The starting design is a 93-residue helical minibinder that rests its first two helices against a Toprim domain-containing protein from Desulfurobacterium. All structures and binding effects described here come from computation, and none has been measured.

Target sequence: MEREKQRKLKLWLMELKNFINRTENTIIVVEGKRDKIALKKFGIDRVYPLKGKGFHDFAQILSDEIKPQSIILITDFDPEGEIIFQKLQKIFSRYNLPIDTSFREELRKTGIKFVEEIPKRIFK

Starting binder sequence: NEYTESALEFLSQLIKKEKAREEEGGEEEEEEEISEEDLKDQIRFALQVLIEEEDEEEAKKLVKKIAKKMGPKLRKMFLKIYKKVFKKWKAEQ

Computed backbone of the complex, before any changes:
């Protein structure tokens, strides 16, 4: 069971990196800079942290300047991370931003709680 | 299987990036610099998946095939890491 979740996490990381590299206009939104650093260890680029940004202001920048074809939302699975996720969905939807929730739902199945802990789970 | 296919694609992307860097004589194209330690971690990650998901002989064949596509510097690093990952995996059996 622990080994199966470990395998799922490894596959998830590879699929995310491969997907980002196959798509030029997909971005990843995470809660903070530590989450960005964690994903960078696996070669996952185009990650934008929310820390220090108003969600409305960030949505405006995405809508007016970056104009991504898809936004992968990845927040932590603790109560605060779930609240942030719901707020981002509502705000980004108001700006007609193209939200992808599938990667976050698959990550949930791996049993991790905090995105920044992924390297420790893989590299022990 | 899908784990093996994903790991091979992962390695192919590393090869493409490193080949482009070598052709430019080590010129930095991106503002963000990938560290040698990050490159080693990514190689180790992909190799762990290949060794875990394939039998020993098939994993060896795949590693040889991928290594042939690498430049000399990347190939040396890749094979050194493979040897370590395989040794550790074997000890855990």
């Amino acid at each position: 069971m622990e080994r199966e979740k470990q395998r799922k996490l490894k596959l998830w990381l590879m699929e995310l990196k491969n997907f980002i590299n196959r798509t030029e206009n997909t971005i990843i939104v995470v809660e903070g800079k530590r989450d960005k650093i964690a994903l960078k260890k696996f070669g996952i680029d185009r990650v934008y942290p929310l820390k220090g940004k108003g969600f409305h202001d960030f949505a405006q920048i995405l809508s007016d300047e970056i104009k991504p074809q898809s936004i992968i939302l990845i927040t932590d699975f603790d109560p605060e991370g779930e609240i942030i996720f719901q707020k981002l969905q509502k705000i980004f939807s108001r700006y007609n931003l193209p939200i992808d929730t599938s990667f976050r739902e698959e990550l949930r199945k791996t049993g991790i709680k905090f995105v920044e802990e992924i390297p420790k789970r893989i590299f022990k | 299987n899908e784990y093996t296919e994903s790991a091979l694609e992962f390695l192919s992307q590393l090869i493409k990036k490193e080949k482009a860097r070598e052709e430019e004589g080590g010129e930095e194209e991106e503002e963000e610099e990938i560290s040698e330690e990050d490159l080693k971690d990514q190689i180790r990650f992909a190799l762990q998946v290949l060794i875990e998901e394939e039998d020993e002989e098939e994993a060896k064949k795949l590693v040889k095939k991928i290594a042939k596509k690498m430049g000399p510097k990347l190939r040396k690093m890749f094979l050194k890491i493979y040897k370590k990952v395989f040794k550790k995996w074997k000890a855990e059996q």

Binder helix 1 lies along a target helix, with Tyr3, Ser6, Ala7, Glu9, Phe10 and Gln13 meeting the stretch from target Arg7 to Asn21. From binder helix 2, Phe45 sits among target Lys10, Leu13, Met14, Phe42 and Ile122, while Asp41 and Arg44 lean on target Phe123. Further along, binder Glu52 and Glu53 form salt bridges with target Lys10 and Arg7, respectively. Each variant is compared with the parent sequence, meaning the best design up to that point.

Gln48→Tyr underperforms in silico by a wide margin. The glutamine, on binder helix 2, only grazes target Lys10 and Ile122, and with tyrosine the complex has no reliable predicted arrangement. A rigid aromatic ring may be too much for the space beside these residues.

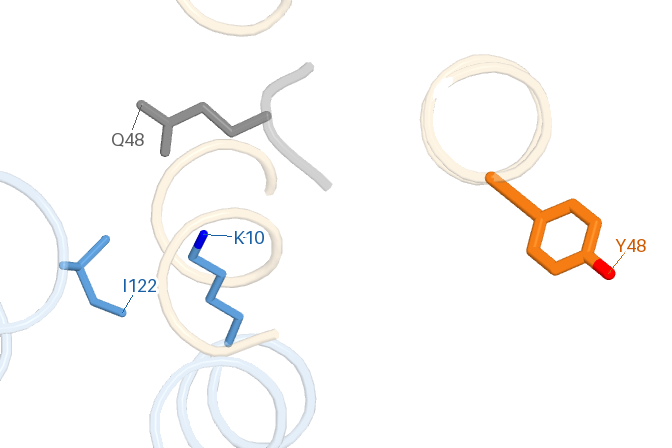
Gln48→Tyr near target Lys10 and Ile122, with the variant overlaid on the parent's pose; in the close-ups the old side chain is gray, the new one orange and target residues blue. Throughout, dashed lines are the polar contacts of just the one model drawn; the description keeps to bonds found in a majority of the models.

With Tyr3→Asp, the design underperforms in silico. The tyrosine near the start of helix 1 lies against target Arg7 and Leu11, whereas the aspartate variant cannot be placed with confidence. A negative charge might seem to suit the arginine, but a short carboxylate probably cannot replace a ring covering leucine.

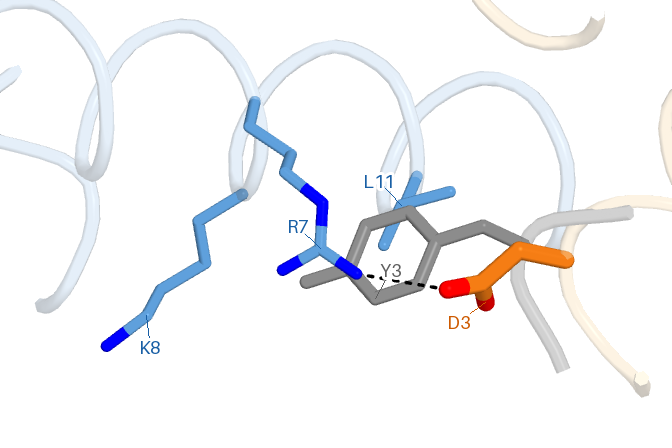
Tyr3→Asp with target Arg7, Lys8 and Leu11.

Glu52→Trp falls far below the parent sequence in silico. It removes the salt bridge from helix 2 to target Lys10, and no dependable binding mode emerges. Both the lost charge and the bulk of the indole could be responsible.

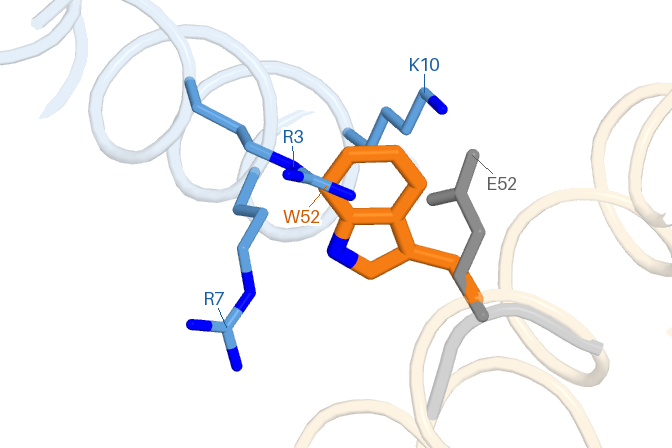
Glu52→Trp beside target Arg3, Arg7 and Lys10.

Asp41→Asn also underperforms heavily in silico. The aspartate on helix 2 rests against target Phe123, and the asparagine variant's position on the target is uncertain. The two side chains are nearly the same size, and that contact alone does not explain so large a drop.

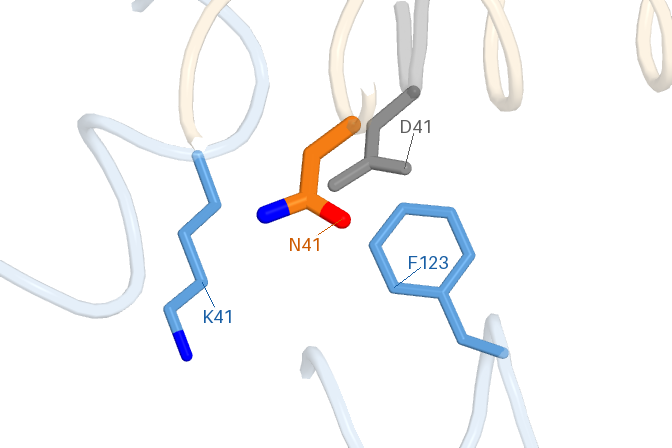
Asp41→Asn next to target Lys41 and Phe123.

The Ser6→Val variant underperforms in silico. Serine on helix 1 touches target Met14, while valine leaves the docking unresolved. A greasier residue might look attractive next to methionine, but valine branches close to the backbone, which may crowd the contact or weaken the helix.

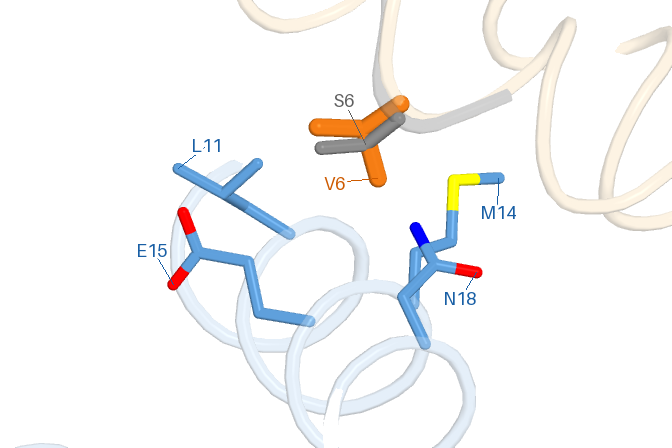
Ser6→Val among target Leu11, Met14, Glu15 and Asn18.

For Val49→Arg, the result is a steep underperformance in silico. Valine on helix 2 fits against target Lys10 and Met14, and the arginine variant finds no convincing placement. A long, positive side chain is probably a poor match for a nonpolar contact bordered by lysine.

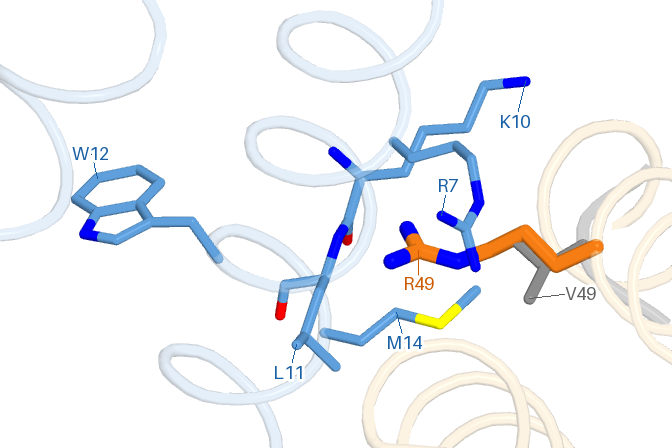
Val49→Arg overlaid on the parent's pose, near target Arg7, Lys10, Leu11 and Met14.

Phe10→His + Gln48→Met outperforms the parent sequence in silico. On helix 1, histidine keeps the phenylalanine's contact with target Lys17 but gives up Met14. On helix 2, methionine settles against target Ile122 and Phe123, where glutamine made only glancing contacts, and binder Gln42 gains a hydrogen bond to the backbone of target Lys40. A flexible nonpolar chain plausibly suits the Ile122 and Phe123 patch, although the two mutations cannot be credited separately. Both are carried forward.

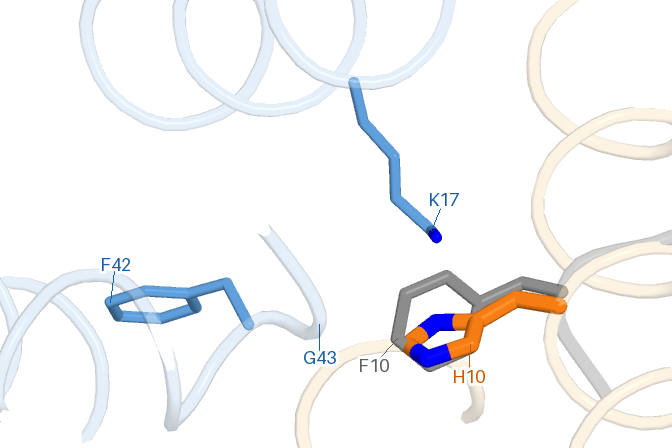
Phe10→His with target Lys17, Phe42 and Gly43, the earlier binder overlaid on the new pose.

Gln13→Glu outperforms in silico. In the current parent sequence, this helix 1 glutamine only brushes target Lys17 and Asn21. Glutamate has almost the same shape but forms a salt bridge with Lys17, the likely source of the gain. Glu13 joins the parent sequence.

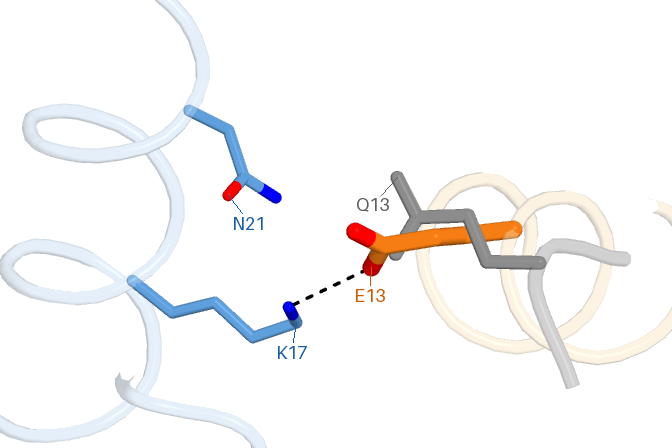
Gln13→Glu facing target Lys17 and Asn21.

Ala7→Gly underperforms in silico. The alanine on helix 1 lightly touches target Met14, and glycine makes no lasting contact, although binder Tyr3 now reaches Met14. The cost may come from losing the methyl group or from glycine's tendency to loosen a helix.

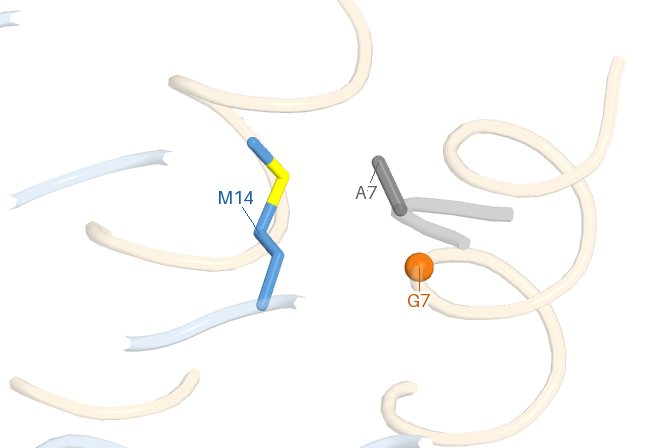
Ala7→Gly beside target Met14.

The Gln42→Trp mutation underperforms sharply in silico. This helix 2 glutamine hydrogen-bonds to the backbone of target Lys40 and lies against Phe42 and Gly43, where a target helix gives way to a loop. With tryptophan, no trustworthy complex is predicted. The site appears to suit a slender polar side chain better than a broad ring.

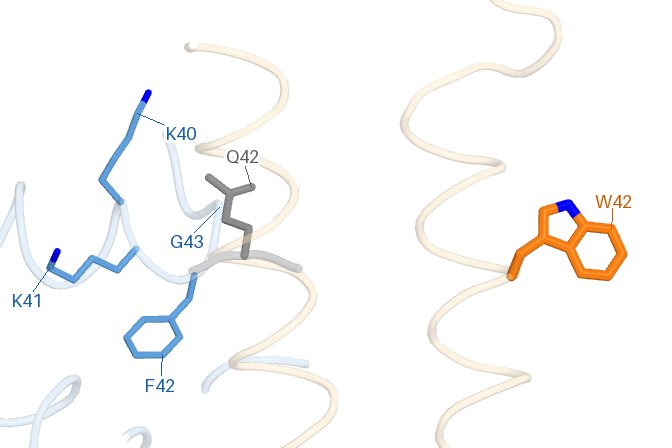
Gln42→Trp overlaid on the parent's pose, near target Lys40, Lys41, Phe42 and Gly43.

Together, Asp41→Ser + Glu53→Met + Glu58→Thr outperform the parent sequence in silico. Serine keeps the contacts with target Lys41 and Phe123 but loses the salt bridge that Asp41 has by now formed with Lys41, and binder Glu37 pairs with that lysine instead. Position 53 on helix 2 trades its salt bridge to target Arg7 for a nonpolar contact with Leu11. Position 58, on helix 3, has no steady contact before or after. Binder Lys88 also gains a hydrogen bond to the backbone of target Phe123.

All three mutations are kept, and their individual contributions are unknown. In this setting position 41 evidently needs no negative charge, so charge alone is a doubtful explanation for the earlier asparagine result.

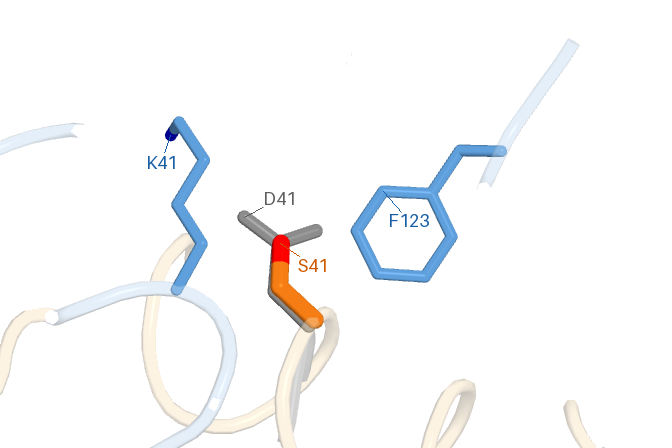
Asp41→Ser with target Lys41 and Phe123.

Glu30→Val performs about level with the parent sequence in silico. The position lies in the binder loop between helices 1 and 2, and neither side chain holds a contact with the target, which fits the lack of effect. Glu30 stays.

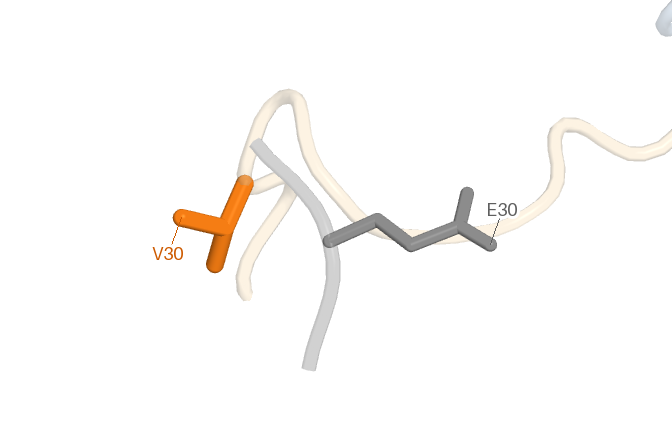
Glu30→Val, with the earlier binder overlaid on the new pose and no target residue near enough to draw.

With Gln42→Arg, the variant underperforms in silico. Arginine preserves the hydrogen bonds to the backbone of target Lys40 and Lys41 and the packing on Phe42 and Gly43. It also adds a salt bridge to target Asp45, and the backbone of binder Glu92 picks up a hydrogen bond to target Arg3. However, binder Phe45 loses touch with target Ile122. The contacts do not clearly explain the decline, though both replacements at position 42 are larger than glutamine and may disturb how helix 2 sits.

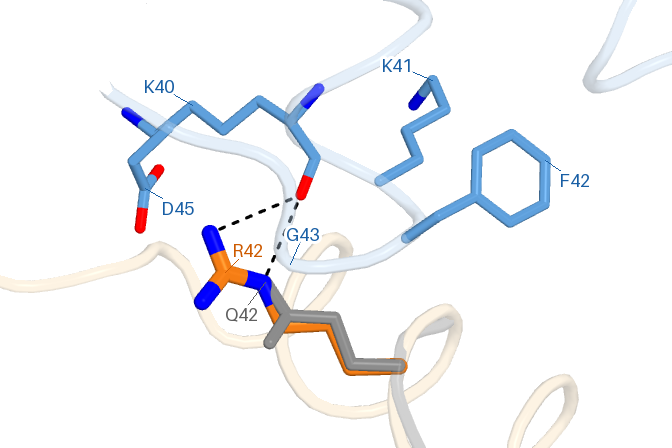
Gln42→Arg with target Lys40 through Gly43 and Asp45.

Asp38→Lys underperforms severely in silico. The aspartate on helix 2 forms a salt bridge with target Lys41, whereas the new lysine merely lies against target Lys40. Binder Glu37 loses its bridge to Lys41 as well. Placing a positive charge opposite two lysines probably disrupts this whole charged edge of the interface.

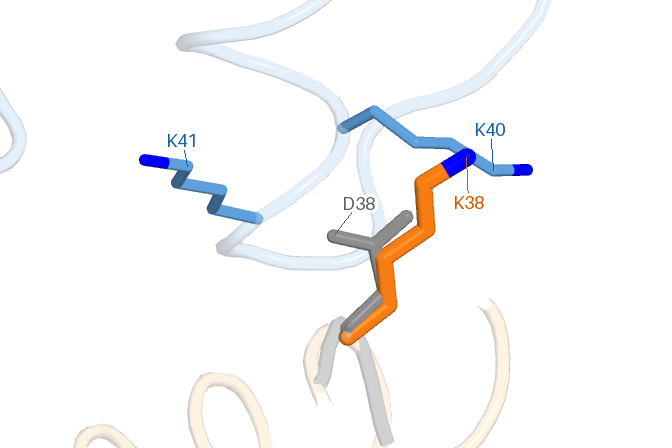
Asp38→Lys opposite target Lys40 and Lys41.

Glu9→Lys roughly matches the parent sequence in silico. The helix 1 glutamate pairs with target Arg22 in the parent, and lysine has no stable partner. That salt bridge seems to contribute little, perhaps because it lies at the water-exposed rim, so charge reversal matters far less here than at position 38. The mutation is not kept.

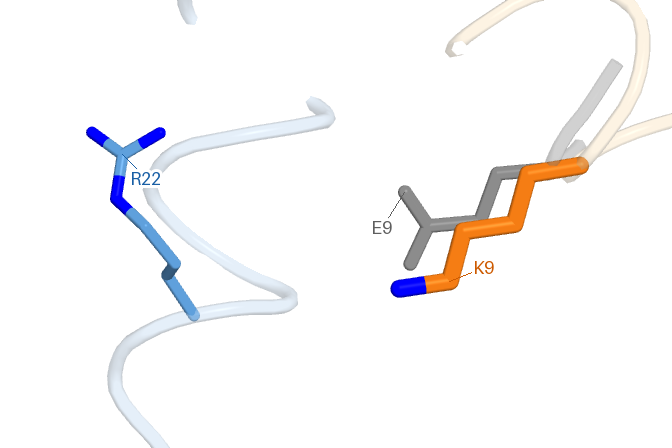
Glu9→Lys near target Arg22.

Met48→Leu leaves performance in silico essentially unchanged. Leucine covers target Ile122 and Phe123 as methionine does. Elsewhere, binder Ser6 gains contact with target Met14, while the binder loses its links from Asp38 to Lys41, from Phe45 to Ile122 and from Lys88 to the Phe123 backbone. Either medium-sized nonpolar side chain appears adequate, and the parent sequence retains methionine.

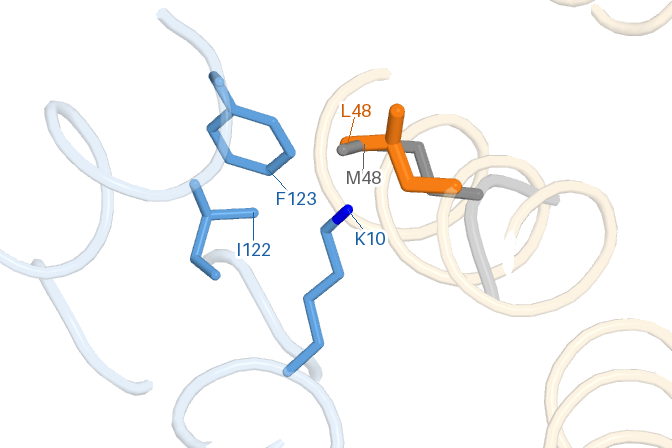
Met48→Leu with target Lys10, Ile122 and Phe123.

The pair His10→Phe + Val49→Ala underperforms in silico. The restored phenylalanine makes no steady contact where histidine touched target Lys17, while alanine still reaches target Met14. Binder Met48 and Met53 gain contacts with target Lys10 and Met14, respectively. Meanwhile binder Tyr3 leaves Leu11, Phe45 leaves Lys10, and the salt bridge from Glu13 to Lys17 disappears. These scattered changes suggest that the helices have shifted, and either mutation could be the cause.

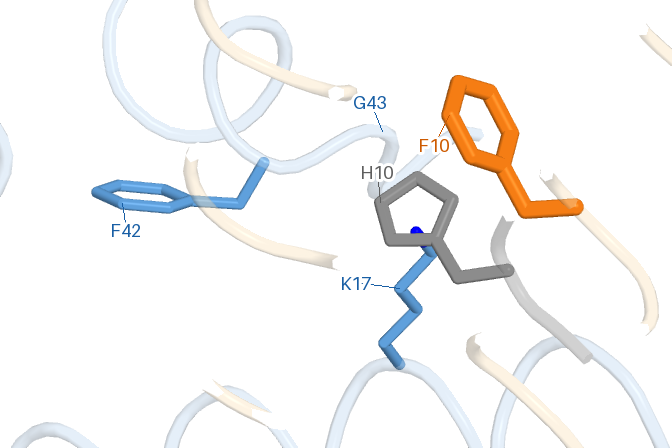
His10→Phe near target Lys17, Phe42 and Gly43.

His10→Leu outperforms the parent sequence in silico. Histidine rests on target Lys17, whereas leucine only lightly touches Lys17, Phe42 and Gly43. Binder Ser6 gains contact with target Met14, and binder Phe45 loses Ile122. These contacts offer no clear explanation, but leucine favors helices and may sit more comfortably than a ring at this partly nonpolar spot. Leu10 is carried forward.

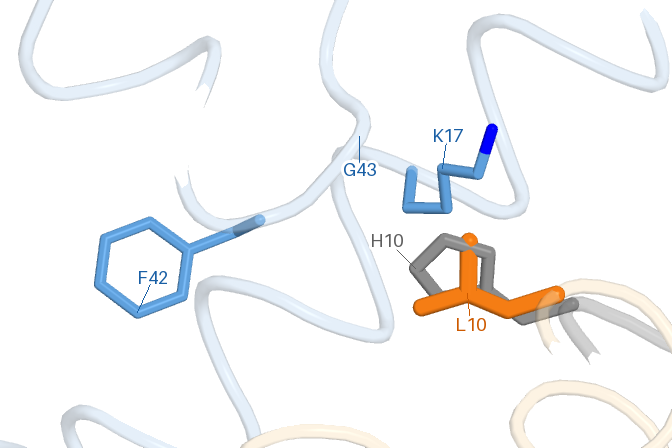
His10→Leu beside target Lys17, Phe42 and Gly43.

Met48→Phe underperforms in silico by a large margin. The ring still contacts target Ile122 and Phe123, and binder Leu10 lies more firmly against target Lys17, so no lost contact accounts for the drop. Tyrosine also fared badly here, whereas leucine matched methionine, which suggests that the site accommodates aliphatic chains better than rigid aromatic rings.

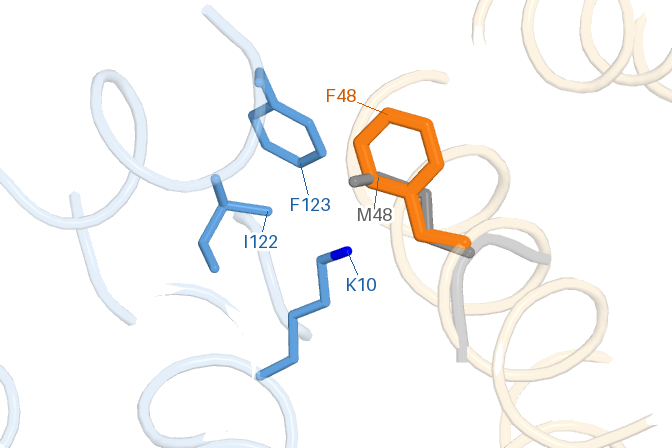
Met48→Phe with target Lys10, Ile122 and Phe123.

The best design is therefore the one reached with His10→Leu. Relative to the start it carries Phe10→Leu + Gln13→Glu + Asp41→Ser + Gln48→Met + Glu53→Met + Glu58→Thr. It far outperforms the starting design in silico, and its interface is predicted with confidence.

Final binder sequence: NEYTESALELLSELIKKEKAREEEGGEEEEEEEISEEDLKSQIRFALMVLIEMEDEETAKKLVKKIAKKMGPKLRKMFLKIYKKVFKKWKAEQ

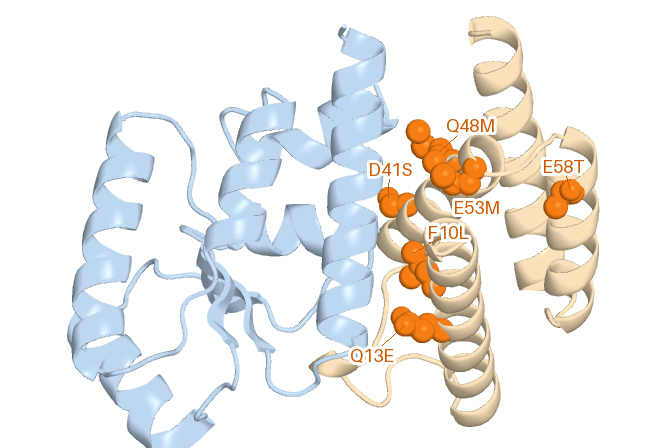
The final complex, with the target in pale blue, the binder in pale orange and the side chains that differ from the start as orange spheres.

For this target, the predictions favor a nonpolar center supplied by binder helix 2. Phe45, never varied, lies among target Lys10, Leu13, Met14, Phe42 and Phe123. Beside it, position 48 does best with methionine or leucine against target Ile122 and Phe123, and Val49 covers target Met14. On helix 1, the favored set is Tyr3 across target Leu11, Met14 and Glu15, small residues such as Ser6 and Ala7, and leucine at position 10.

Around that center, the predictions favor acidic binder residues facing the target's basic ones: Glu13 for Lys17, Glu37 and Asp38 for Lys41, and Glu52 for Arg7 and Lys10. Gln42 is preferred for hydrogen bonding to the target backbone at Lys40, and Ser41 and Arg44 sit against target Phe123. Ser41, Met53 and Thr58 are supported only as a group, while positions 9 and 30 tolerate the changes tried.

The predictions disfavor aromatic rings at binder positions 42, 48 and 52, and positive charges at 38, 42 and 49. They also count against aspartate at 3, valine at 6, glycine at 7 and asparagine at 41. An added salt bridge does not guarantee better predicted binding, and it appears to help most when the side chain already fits the space.